An antibody against this Rieske domain-containing protein from Alphaproteobacteria has a mixed surface to satisfy. Exposed phenylalanines and aliphatic side chains lie among histidines, acidic residues and loop backbone, so the binder must cover nonpolar patches without leaving polar groups buried and unpaired.

The target sequence is: MAGEWHLVAETDDIEEEDVIGVNVEGTAIAVYNVSGEFYATENICTHAFAFLSEGIVIDDIIECPVHQGRFHIPSGKPKGAPVSVALDTYATKVEDGKVYVRIDGGE

The starting Fv is: VH: QVQLVQSGAEVKKPGASVKVSCKASGYTFADNPIHWVRQAPGQGLEWMGYILPKLDIRKYNEKFKGKATMTSDTSASTAYMELSSLRSDDTAVYYCARQWGYDWVLDYWGQGTTVTVSS VL: DIVMTQSPSTLSASVGDRVTITCKASQSIDDDLAWYQQKPGKAPKLLISDTSTLESGVPSRFSGSGSGTEFTLTISSLQPDDFATYFCQQEYNVLLTFGQGTKLEIK

Here is the predicted structure of the unmutated complex.
């Protein structure tokens, strides 16, 4: 069930230790630059209706802006209270300075 | 006054589709998620997913991926849910409900739409 | 998923009685719990959010308490209008889950 690769940004659109939010076929996706490596997770915090792209990236951790829940960006795993449910993660690739995301588990 | 008004009851045969509508009034429709919740006869409430109309963002309960498709028309202040490949165990009342704010709480509900699937 | 378990399933009581309905969560949800009332043929109506906050227009005979994994809804003096089914719902994460319901019947 591998989906298509979707162009979501250029590498220069996302500073190191920063994040942007994009909509990929109705799925809210957060795209991160962690030391030149690009990752993607769902953009809505599992604990609150809040956009992770409005939060803070510190190293490979994203902190939600509302209740300061923290997730490990590469794996989506929660890093303690108040969050307990992992984020979905999505495959990324970089080609010719462009960042692509693939929505797995789509139709 | 916040109001969610749903389309009328439907009787369908197995294999058919149905599209339920939920027209909102009394608040900014585009800015607030609409959730869908089902209630099978004599059963409790089961969350199906939500749509945020402004950004066309959707989140589904995995159980209903492929079964349900949520859409919206912001110019008509209306959310829709389409159920495909209907089976008898899809017989239920389907509610739309509004989320207000950051918390996962449903403060206003539509009146419900009964979908009956029978051969 | 966070499983919500209500007890009792059915409760018989008379007008004027004090009744208590219990809701248990399968993990701590802090004070993120809502209560809904549903009358036959009608949609659920939000009564209480954040464990104890009454929604506008809800009579003061309704109250909620608890924290962590155990929560209660109390009706201090039953009125005829209160015979209904009551559901709890965790507000803790996006995968909303409800208790199975408690039917409050006239004795």
């Amino acid at each position: 069930m591998a989906g298509e690769w979707h162009l979501v940004a250029e590498t220069d659109d996302i500073e190191e230790e920063d994040v942007i939010g994009v909509n990929v076929e109705g799925t809210a996706i957060a795209v991160y630059n962690v030391s030149g490596e690009f990752y993607a997770t769902e953009n809505i915090c599992t604990h609150a209706f809040a956009f992770l792209s409005e939060g803070i990236v510190i190293d490979d951790i994203i902190e939600c802006p509302v209740h300061q829940g923290r997730f490990h960006i590469p794996s989506g795993k929660p890093k303690g209270a108040p969050v307990s449910v992992a984020l979905d993660t999505y495959a990324t690739k970089v080609e010719d300075g462009k960042v692509y995301v693939r929505i797995d588990g789509g139709e | 006054q916040v109001q969610l008004v749903q389309s009328g009851a439907e009787v369908k045969k197995p294999g058919a589709s149905v599209k339920v509508s939920c027209k909102a009034s009394g608040y900014t429709f585009a800015d607030n998620p609409i959730h869908w919740v089902r209630q099978a006869p004599g059963q409790g409430l089961e969350w199906m997913g939500y749509i945020l109309p402004k950004l066309d963002i959707r989140k589904y309960n995995e159980k209903f991926k492929g079964k349900a498709t949520m859409t919206s028309d912001t110019s008509a202040s209306t959310a829709y849910m389409e159920l495909s490949s209907l089976r008898s165990d899809d017989t239920a009342v389907y509610y739309c409900a509004r989320q207000w704010g950051y918390d996962w709480v449903l403060d206003y509900w539509g009146q419900g739409t009964t979908v009956t699937v029978s051969s | 998923d966070i499983v919500m378990t209500q007890s009792p399933s059915t409760l018989s009581a008379s007008v004027g009685d004090r009744v208590t309905i219990t809701c248990k969560a399968s993990q701590s949800i802090d004070d993120d719990l809502a209560w809904y009332q549903q009358k036959p043929g009608k949609a659920p109506k939000l009564l209480i959010s954040d464990t104890s906050t009454l929604e506008s227009g809800v009579p003061s005979r309704f109250s909620g308490s608890g924290s962590g994994t155990e929560f209660t809804l109390t009706i201090s003096s039953l009125q005829p209008d209160d015979f209904a089914t009551y559901f709890c719902q965790q507000e803790y994460n996006v995968l909303l889950t409800f208790g199975q319901g408690t039917k409050l019947e006239i004795k």

Numbering is sequential along each chain, not by an antibody scheme. Every structure and effect here is computed by a predictive model, not measured. Each variant is built on the current lead, initially the starting Fv.

With heavy-chain L52F+I57L in place, the binder is predicted to bind about as before. Both replacements lie in CDR-H2. The phenylalanine reaches target F51 as well as F49, while the leucine keeps target A28 and F51 and adds N23. The extra packing brings no clear benefit, and neither replacement is kept.

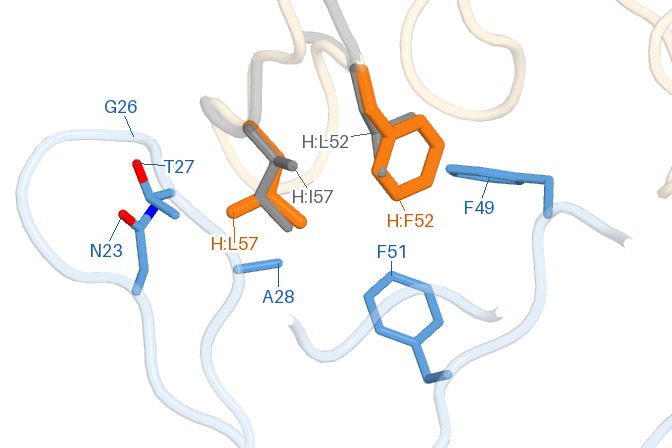
Heavy-chain L52F+I57L beside target N23, A28, F49 and F51, with old side chains gray, new ones orange and target residues blue. These views use one predicted model apiece and draw its polar contacts as dashes; the discussion ignores those that don't recur across predictions.

Heavy-chain Q99M + light-chain E91Y is modelled as neither stronger nor weaker than the current lead, which stays. In CDR-H3, methionine rests against target F49 as glutamine did. In CDR-L3, tyrosine only grazes target H47, like the glutamate before it, so quite different chemistry leaves the same contacts.

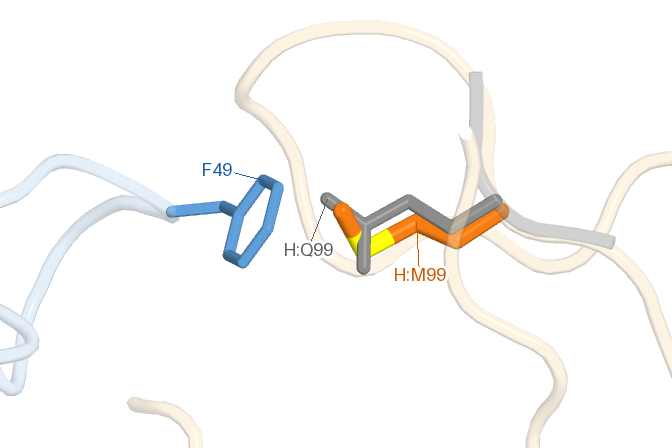
Heavy-chain Q99M next to target F49.

Per the model, heavy-chain P33V+W104M probably leaves recognition intact. Valine in CDR-H1 preserves the contact with target F49. Methionine in CDR-H3 also keeps F49, but gives up the tryptophan's packing on target I44 and A48 and its hydrogen bond to the H47 backbone. Light-chain V94 now meets target T46 and A48, which may compensate. The pair is not carried forward.

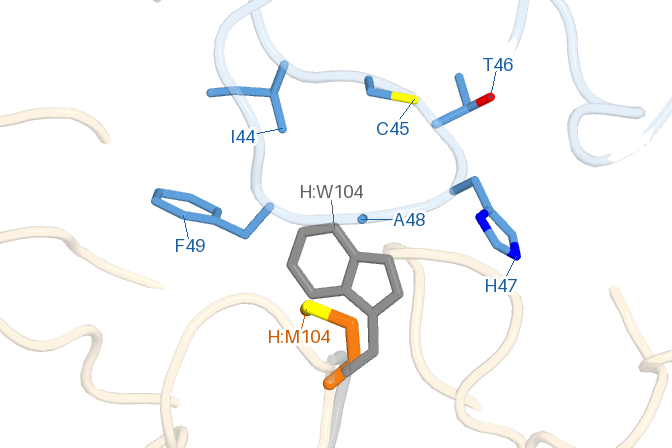
Heavy-chain W104M along the target loop from I44 to F49.

In a word, the prediction for heavy-chain D56G+D103E is neutral. Glycine loses the backbone hydrogen bond to target N23 and merely brushes G26. At heavy-chain 103, the aspartate's marginal contact with target H67 gives way to no consistent contact. Neither interaction seems essential here, and the current lead stands.

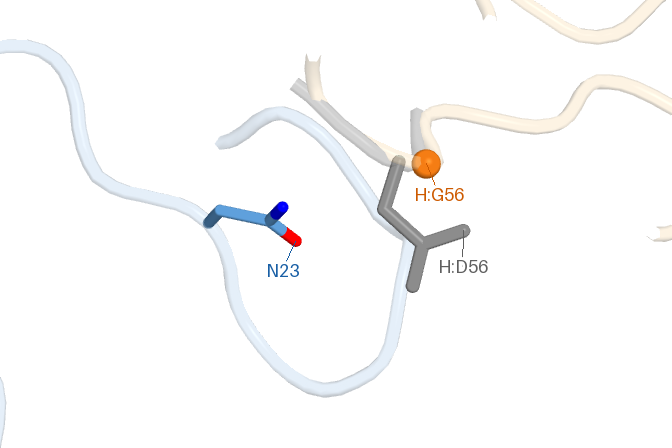
Heavy-chain D56G near target N23.

Should heavy-chain Y50W + light-chain N93G be made, the target is expected to be held about equally tightly. The larger ring in CDR-H2 covers target I44 as well as F49, while the glycine loses target V85 and only skims T46. A gain and a loss may be cancelling. Neither replacement is retained.

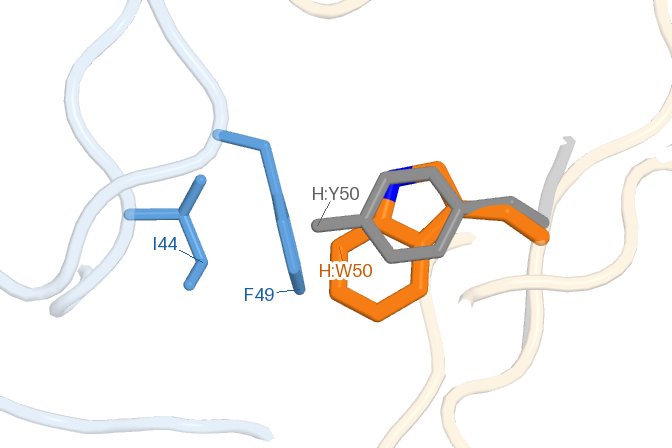
Heavy-chain Y50W with target I44 and F49.

Once heavy-chain D103E + light-chain N93D is introduced, the binder is predicted to bind more tightly, and this becomes the current lead. The replaced residues' own contacts do not explain it: the glutamate is still at the edge of target H67, and the aspartate still lies against V85. Nearby, heavy-chain W104 gains a hydrogen bond to the target T46 backbone and light-chain Y92 bonds to the backbone and side chain of target S84, though heavy-chain Y50 leaves target F49. The loops may be better seated, but neither replacement can take sole credit.

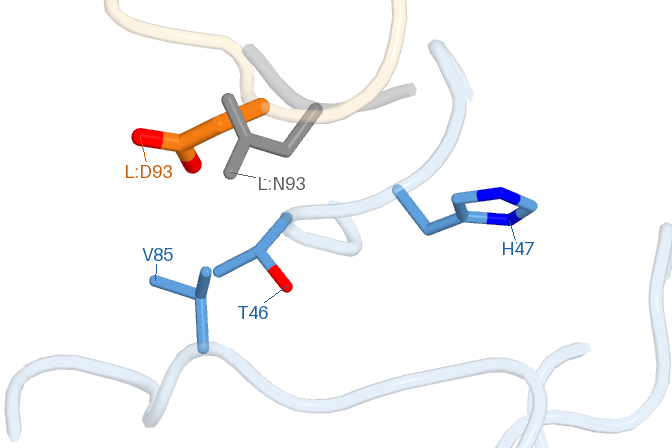
Light-chain N93D among target T46, H47 and V85.

Built from that lead, heavy-chain R58P is by far the weaker binder in the model and is dropped. The arginine's backbone paired with that of target G26; with proline, the complex cannot be placed reliably. Proline lacks an amide hydrogen and restricts the main chain, either of which could spoil such a pairing.

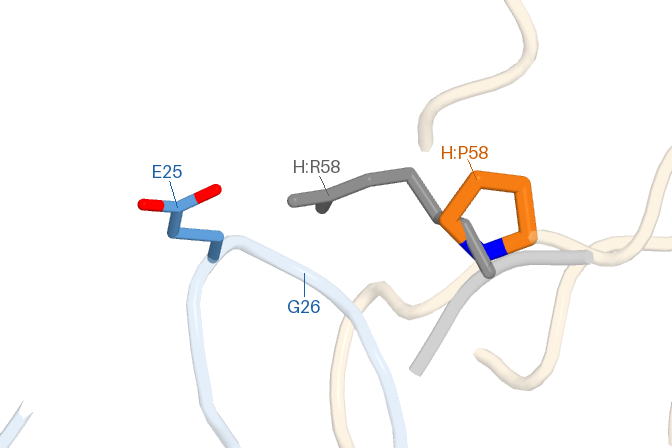
Heavy-chain R58P with target E25 and G26.

By the model's account, heavy-chain P33Q probably impairs recognition, so proline stays. Glutamine still touches target F49, but the surroundings rearrange. Despite some new contacts, heavy-chain Q99 loses target F49, light-chain D32 loses its hydrogen bond to target H47, and light-chain Y92 loses the target S84 backbone. Since valine was tolerated in an earlier pair, a compact nonpolar residue seems to suit this spot.

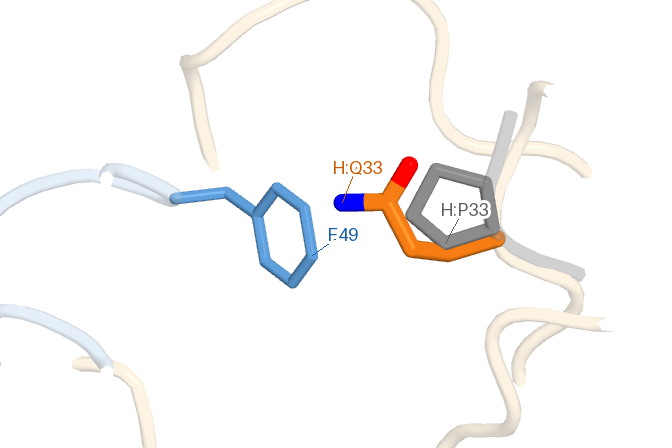
Heavy-chain P33Q beside target F49.

If I had to sum up the prediction for light-chain Y92Q in a word, it would be better. Glutamine sheds the ring's contacts with target H47, S84 and V85 and its bond to the S84 backbone, but retains hydrogen bonds to the P82 backbone and S84 side chain. Meanwhile heavy-chain E103 bonds to target H67, and heavy-chain W104 to the target H47 backbone. The slimmer side chain may let CDR-H3 settle while still doing the polar work. This variant becomes the current lead.

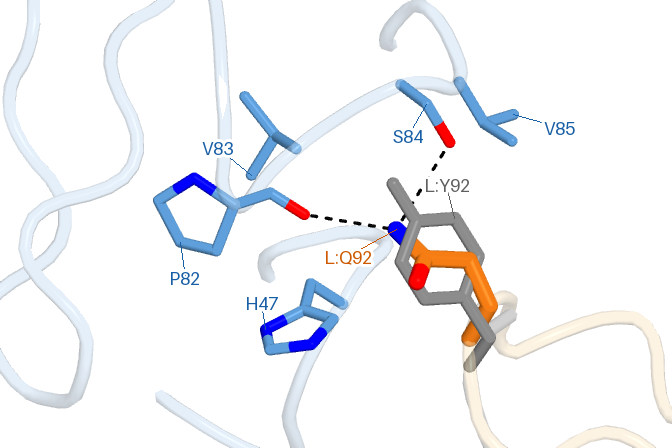
Light-chain Y92Q with target H47, P82, S84 and V85.

With heavy-chain A30G + light-chain V94Q, the target is expected to be held more tightly, and both are carried forward. Heavy-chain 30 has no stable target contact either way. Light-chain 94 keeps its backbone pairing with target T46, and its new amide hydrogen-bonds to target E42, which valine's side chain cannot do. Heavy-chain Y50 and L52 also pick up target I44 and F51, respectively. The E42 bond is a plausible explanation, although the replacements are not tested separately.

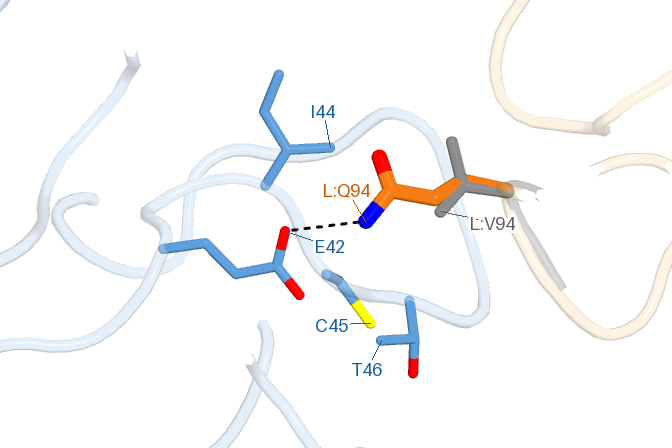
Light-chain V94Q near target E42, I44 and T46.

After heavy-chain Y102S + light-chain D93I, the binder is predicted to bind far more loosely, and the pair is discarded. Serine maintains the backbone pairing with target F49 but loses the tyrosine's packing on V66. Isoleucine contacts target V85 as aspartate did. Hydrogen bonds also disappear between heavy-chain W104 and target T46, and between light-chain Q92 and target S84. Losing either the ring or the charge could unsettle these neighbours.

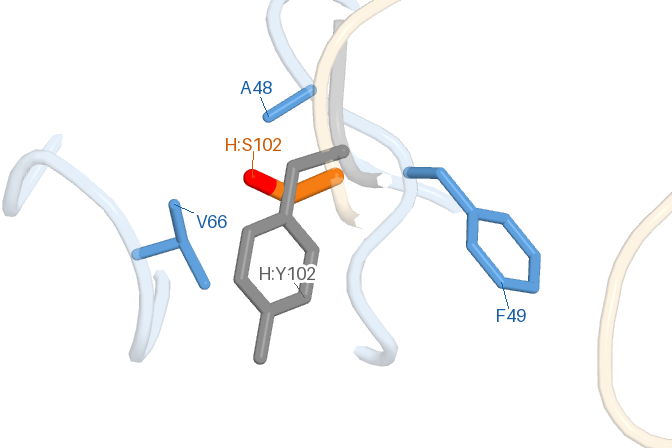
Heavy-chain Y102S with target A48, F49 and V66.

Heavy-chain W104F + light-chain Q92Y is computed to be much weaker than the current lead, which stays. Phenylalanine still covers target H47, A48 and F49, but misses I44 and has no indole NH to offer the T46 and H47 backbone. The restored tyrosine regains packing on target H47 and S84, yet undoes a replacement that was favorable alone, so both changes may contribute.

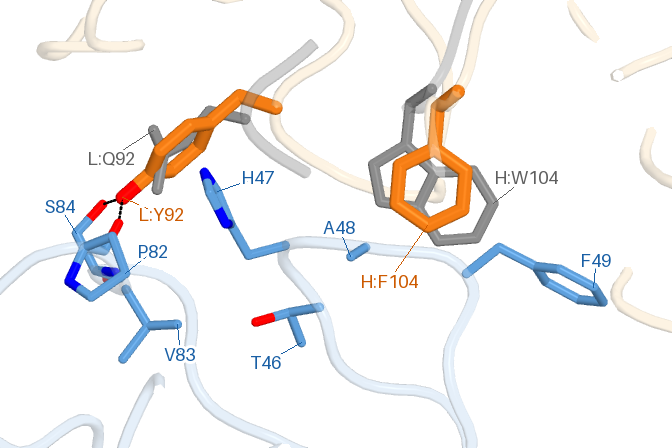
Heavy-chain W104F + light-chain Q92Y with target T46 to F49 and P82 to S84.

According to the model, heavy-chain L55Y + light-chain S28G probably leaves recognition unchanged. Tyrosine reproduces the leucine's packing on target F51 and its backbone hydrogen bond to N23, while glycine in CDR-L1 remains on the fringe of target S84. The larger ring finds no new partner, and neither replacement is taken up.

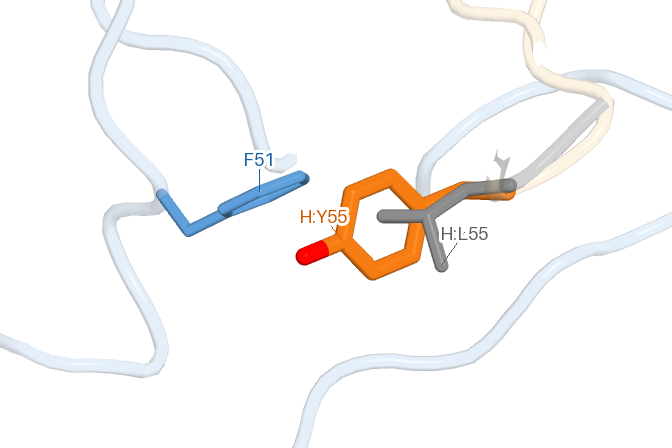
Heavy-chain L55Y beside target F51.

My one-word reading of the prediction for heavy-chain Y102E + light-chain Q94L is worse. Glutamate preserves both the backbone pairing with target F49 and the contact with V66, although it brings a charge to nonpolar surroundings. Leucine keeps the backbone bond to target T46 but cannot hydrogen-bond to E42, and light-chain Q92 loses its bond to target S84. This fits a useful role for the amide at light-chain 94 without proving it. The current lead is unchanged.

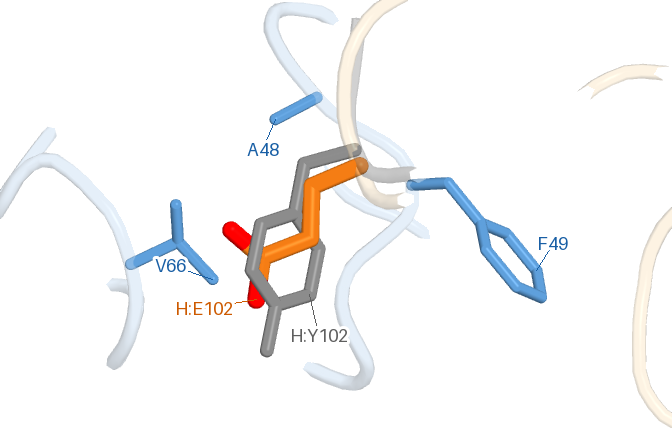
Heavy-chain Y102E near target A48, F49 and V66.

Should heavy-chain Y102E+W104F be made, the target is expected to be held more weakly, so the pair is set aside. Glutamate again keeps the tyrosine's contacts, while phenylalanine again forfeits target I44 and the bonds to the T46 and H47 backbone. Those are the visible losses, but a cost from the new charge cannot be excluded.

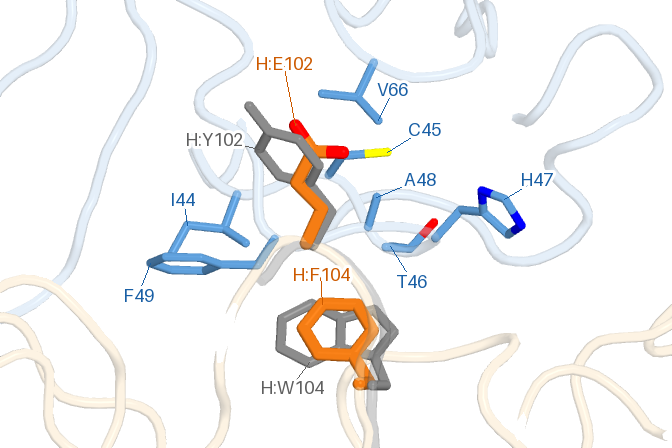
Heavy-chain Y102E+W104F with target I44 to F49 and V66.

With heavy-chain L52D in place, the binder is predicted to bind more loosely, and leucine stays. Leucine spans target F49 and F51, whereas aspartate touches only F49. Heavy-chain Y50 and I57 pick up contacts with that ring, apparently without making up the difference. A carboxylate is probably costly to strip of water against this aromatic patch, where phenylalanine was tolerated in an earlier pair.

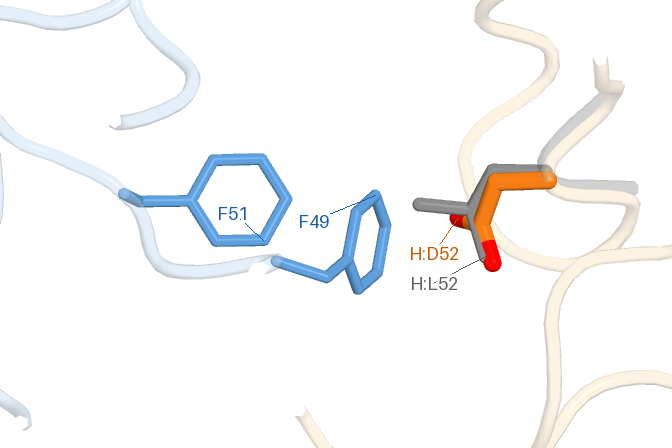
Heavy-chain L52D beside target F49 and F51.

Made from the current lead, heavy-chain R58I+W104I is modelled as much the weaker binder and is not kept. Isoleucine at 58 preserves the backbone pairing with target G26. At 104 it retains only target F49, losing the tryptophan's other packing and its hydrogen bonds. The salt bridge from heavy-chain K59 to target E42 also breaks. Methionine at heavy-chain 104 had similarly sparse contacts in a neutral variant of the starting Fv, so the missing indole may not be the whole explanation.

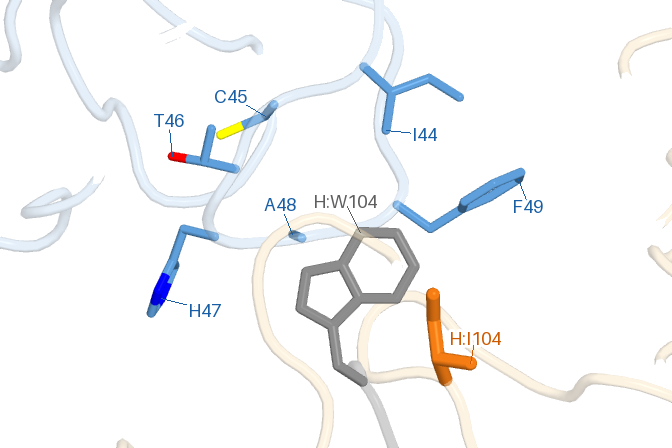
Heavy-chain W104I along target I44 to F49.

The best design overall carries heavy-chain A30G+D103E and light-chain Y92Q+N93D+V94Q. It is predicted to bind far better than the starting Fv, with a confidently modelled interface.

Its sequence is: VH: QVQLVQSGAEVKKPGASVKVSCKASGYTFGDNPIHWVRQAPGQGLEWMGYILPKLDIRKYNEKFKGKATMTSDTSASTAYMELSSLRSDDTAVYYCARQWGYEWVLDYWGQGTTVTVSS VL: DIVMTQSPSTLSASVGDRVTITCKASQSIDDDLAWYQQKPGKAPKLLISDTSTLESGVPSRFSGSGSGTEFTLTISSLQPDDFATYFCQQEQDQLLTFGQGTKLEIK

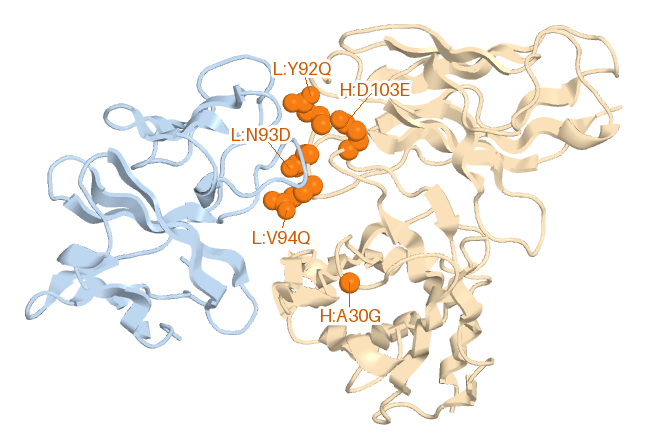
The final complex, with the target pale blue, the binder pale orange and side chains that differ from the start as orange spheres.

The predictions favor a binder that covers target F49 and F51 with nonpolar side chains, here a compact residue at heavy-chain 33 and hydrophobic ones at 52 and 55. In CDR-H3 they favor heavy-chain Y102 against target V66, and heavy-chain W104, which both packs along the target's I44 to F49 loop and hydrogen-bonds to its backbone, though the evidence for each comes from paired replacements. Backbone pairings from heavy-chain 58 and 102 and light-chain 94 hold target G26, F49 and T46, respectively, while heavy-chain K59 supplies a positive charge for target E42 and D88.

Around that core, the predicted preference is polar: glutamine at light-chain 92 for target P82 and S84 and, less cleanly isolated, glutamine at light-chain 94 for target E42, with acidic residues at light-chain 93 and heavy-chain 103. Larger rings in CDR-H2 bring no evident gain. The predictions argue against proline at heavy-chain 58, aspartate or glutamine in place of the nonpolar residues at heavy-chain 52 and 33, respectively, and trimming the CDR-H3 aromatics once these polar contacts are in place.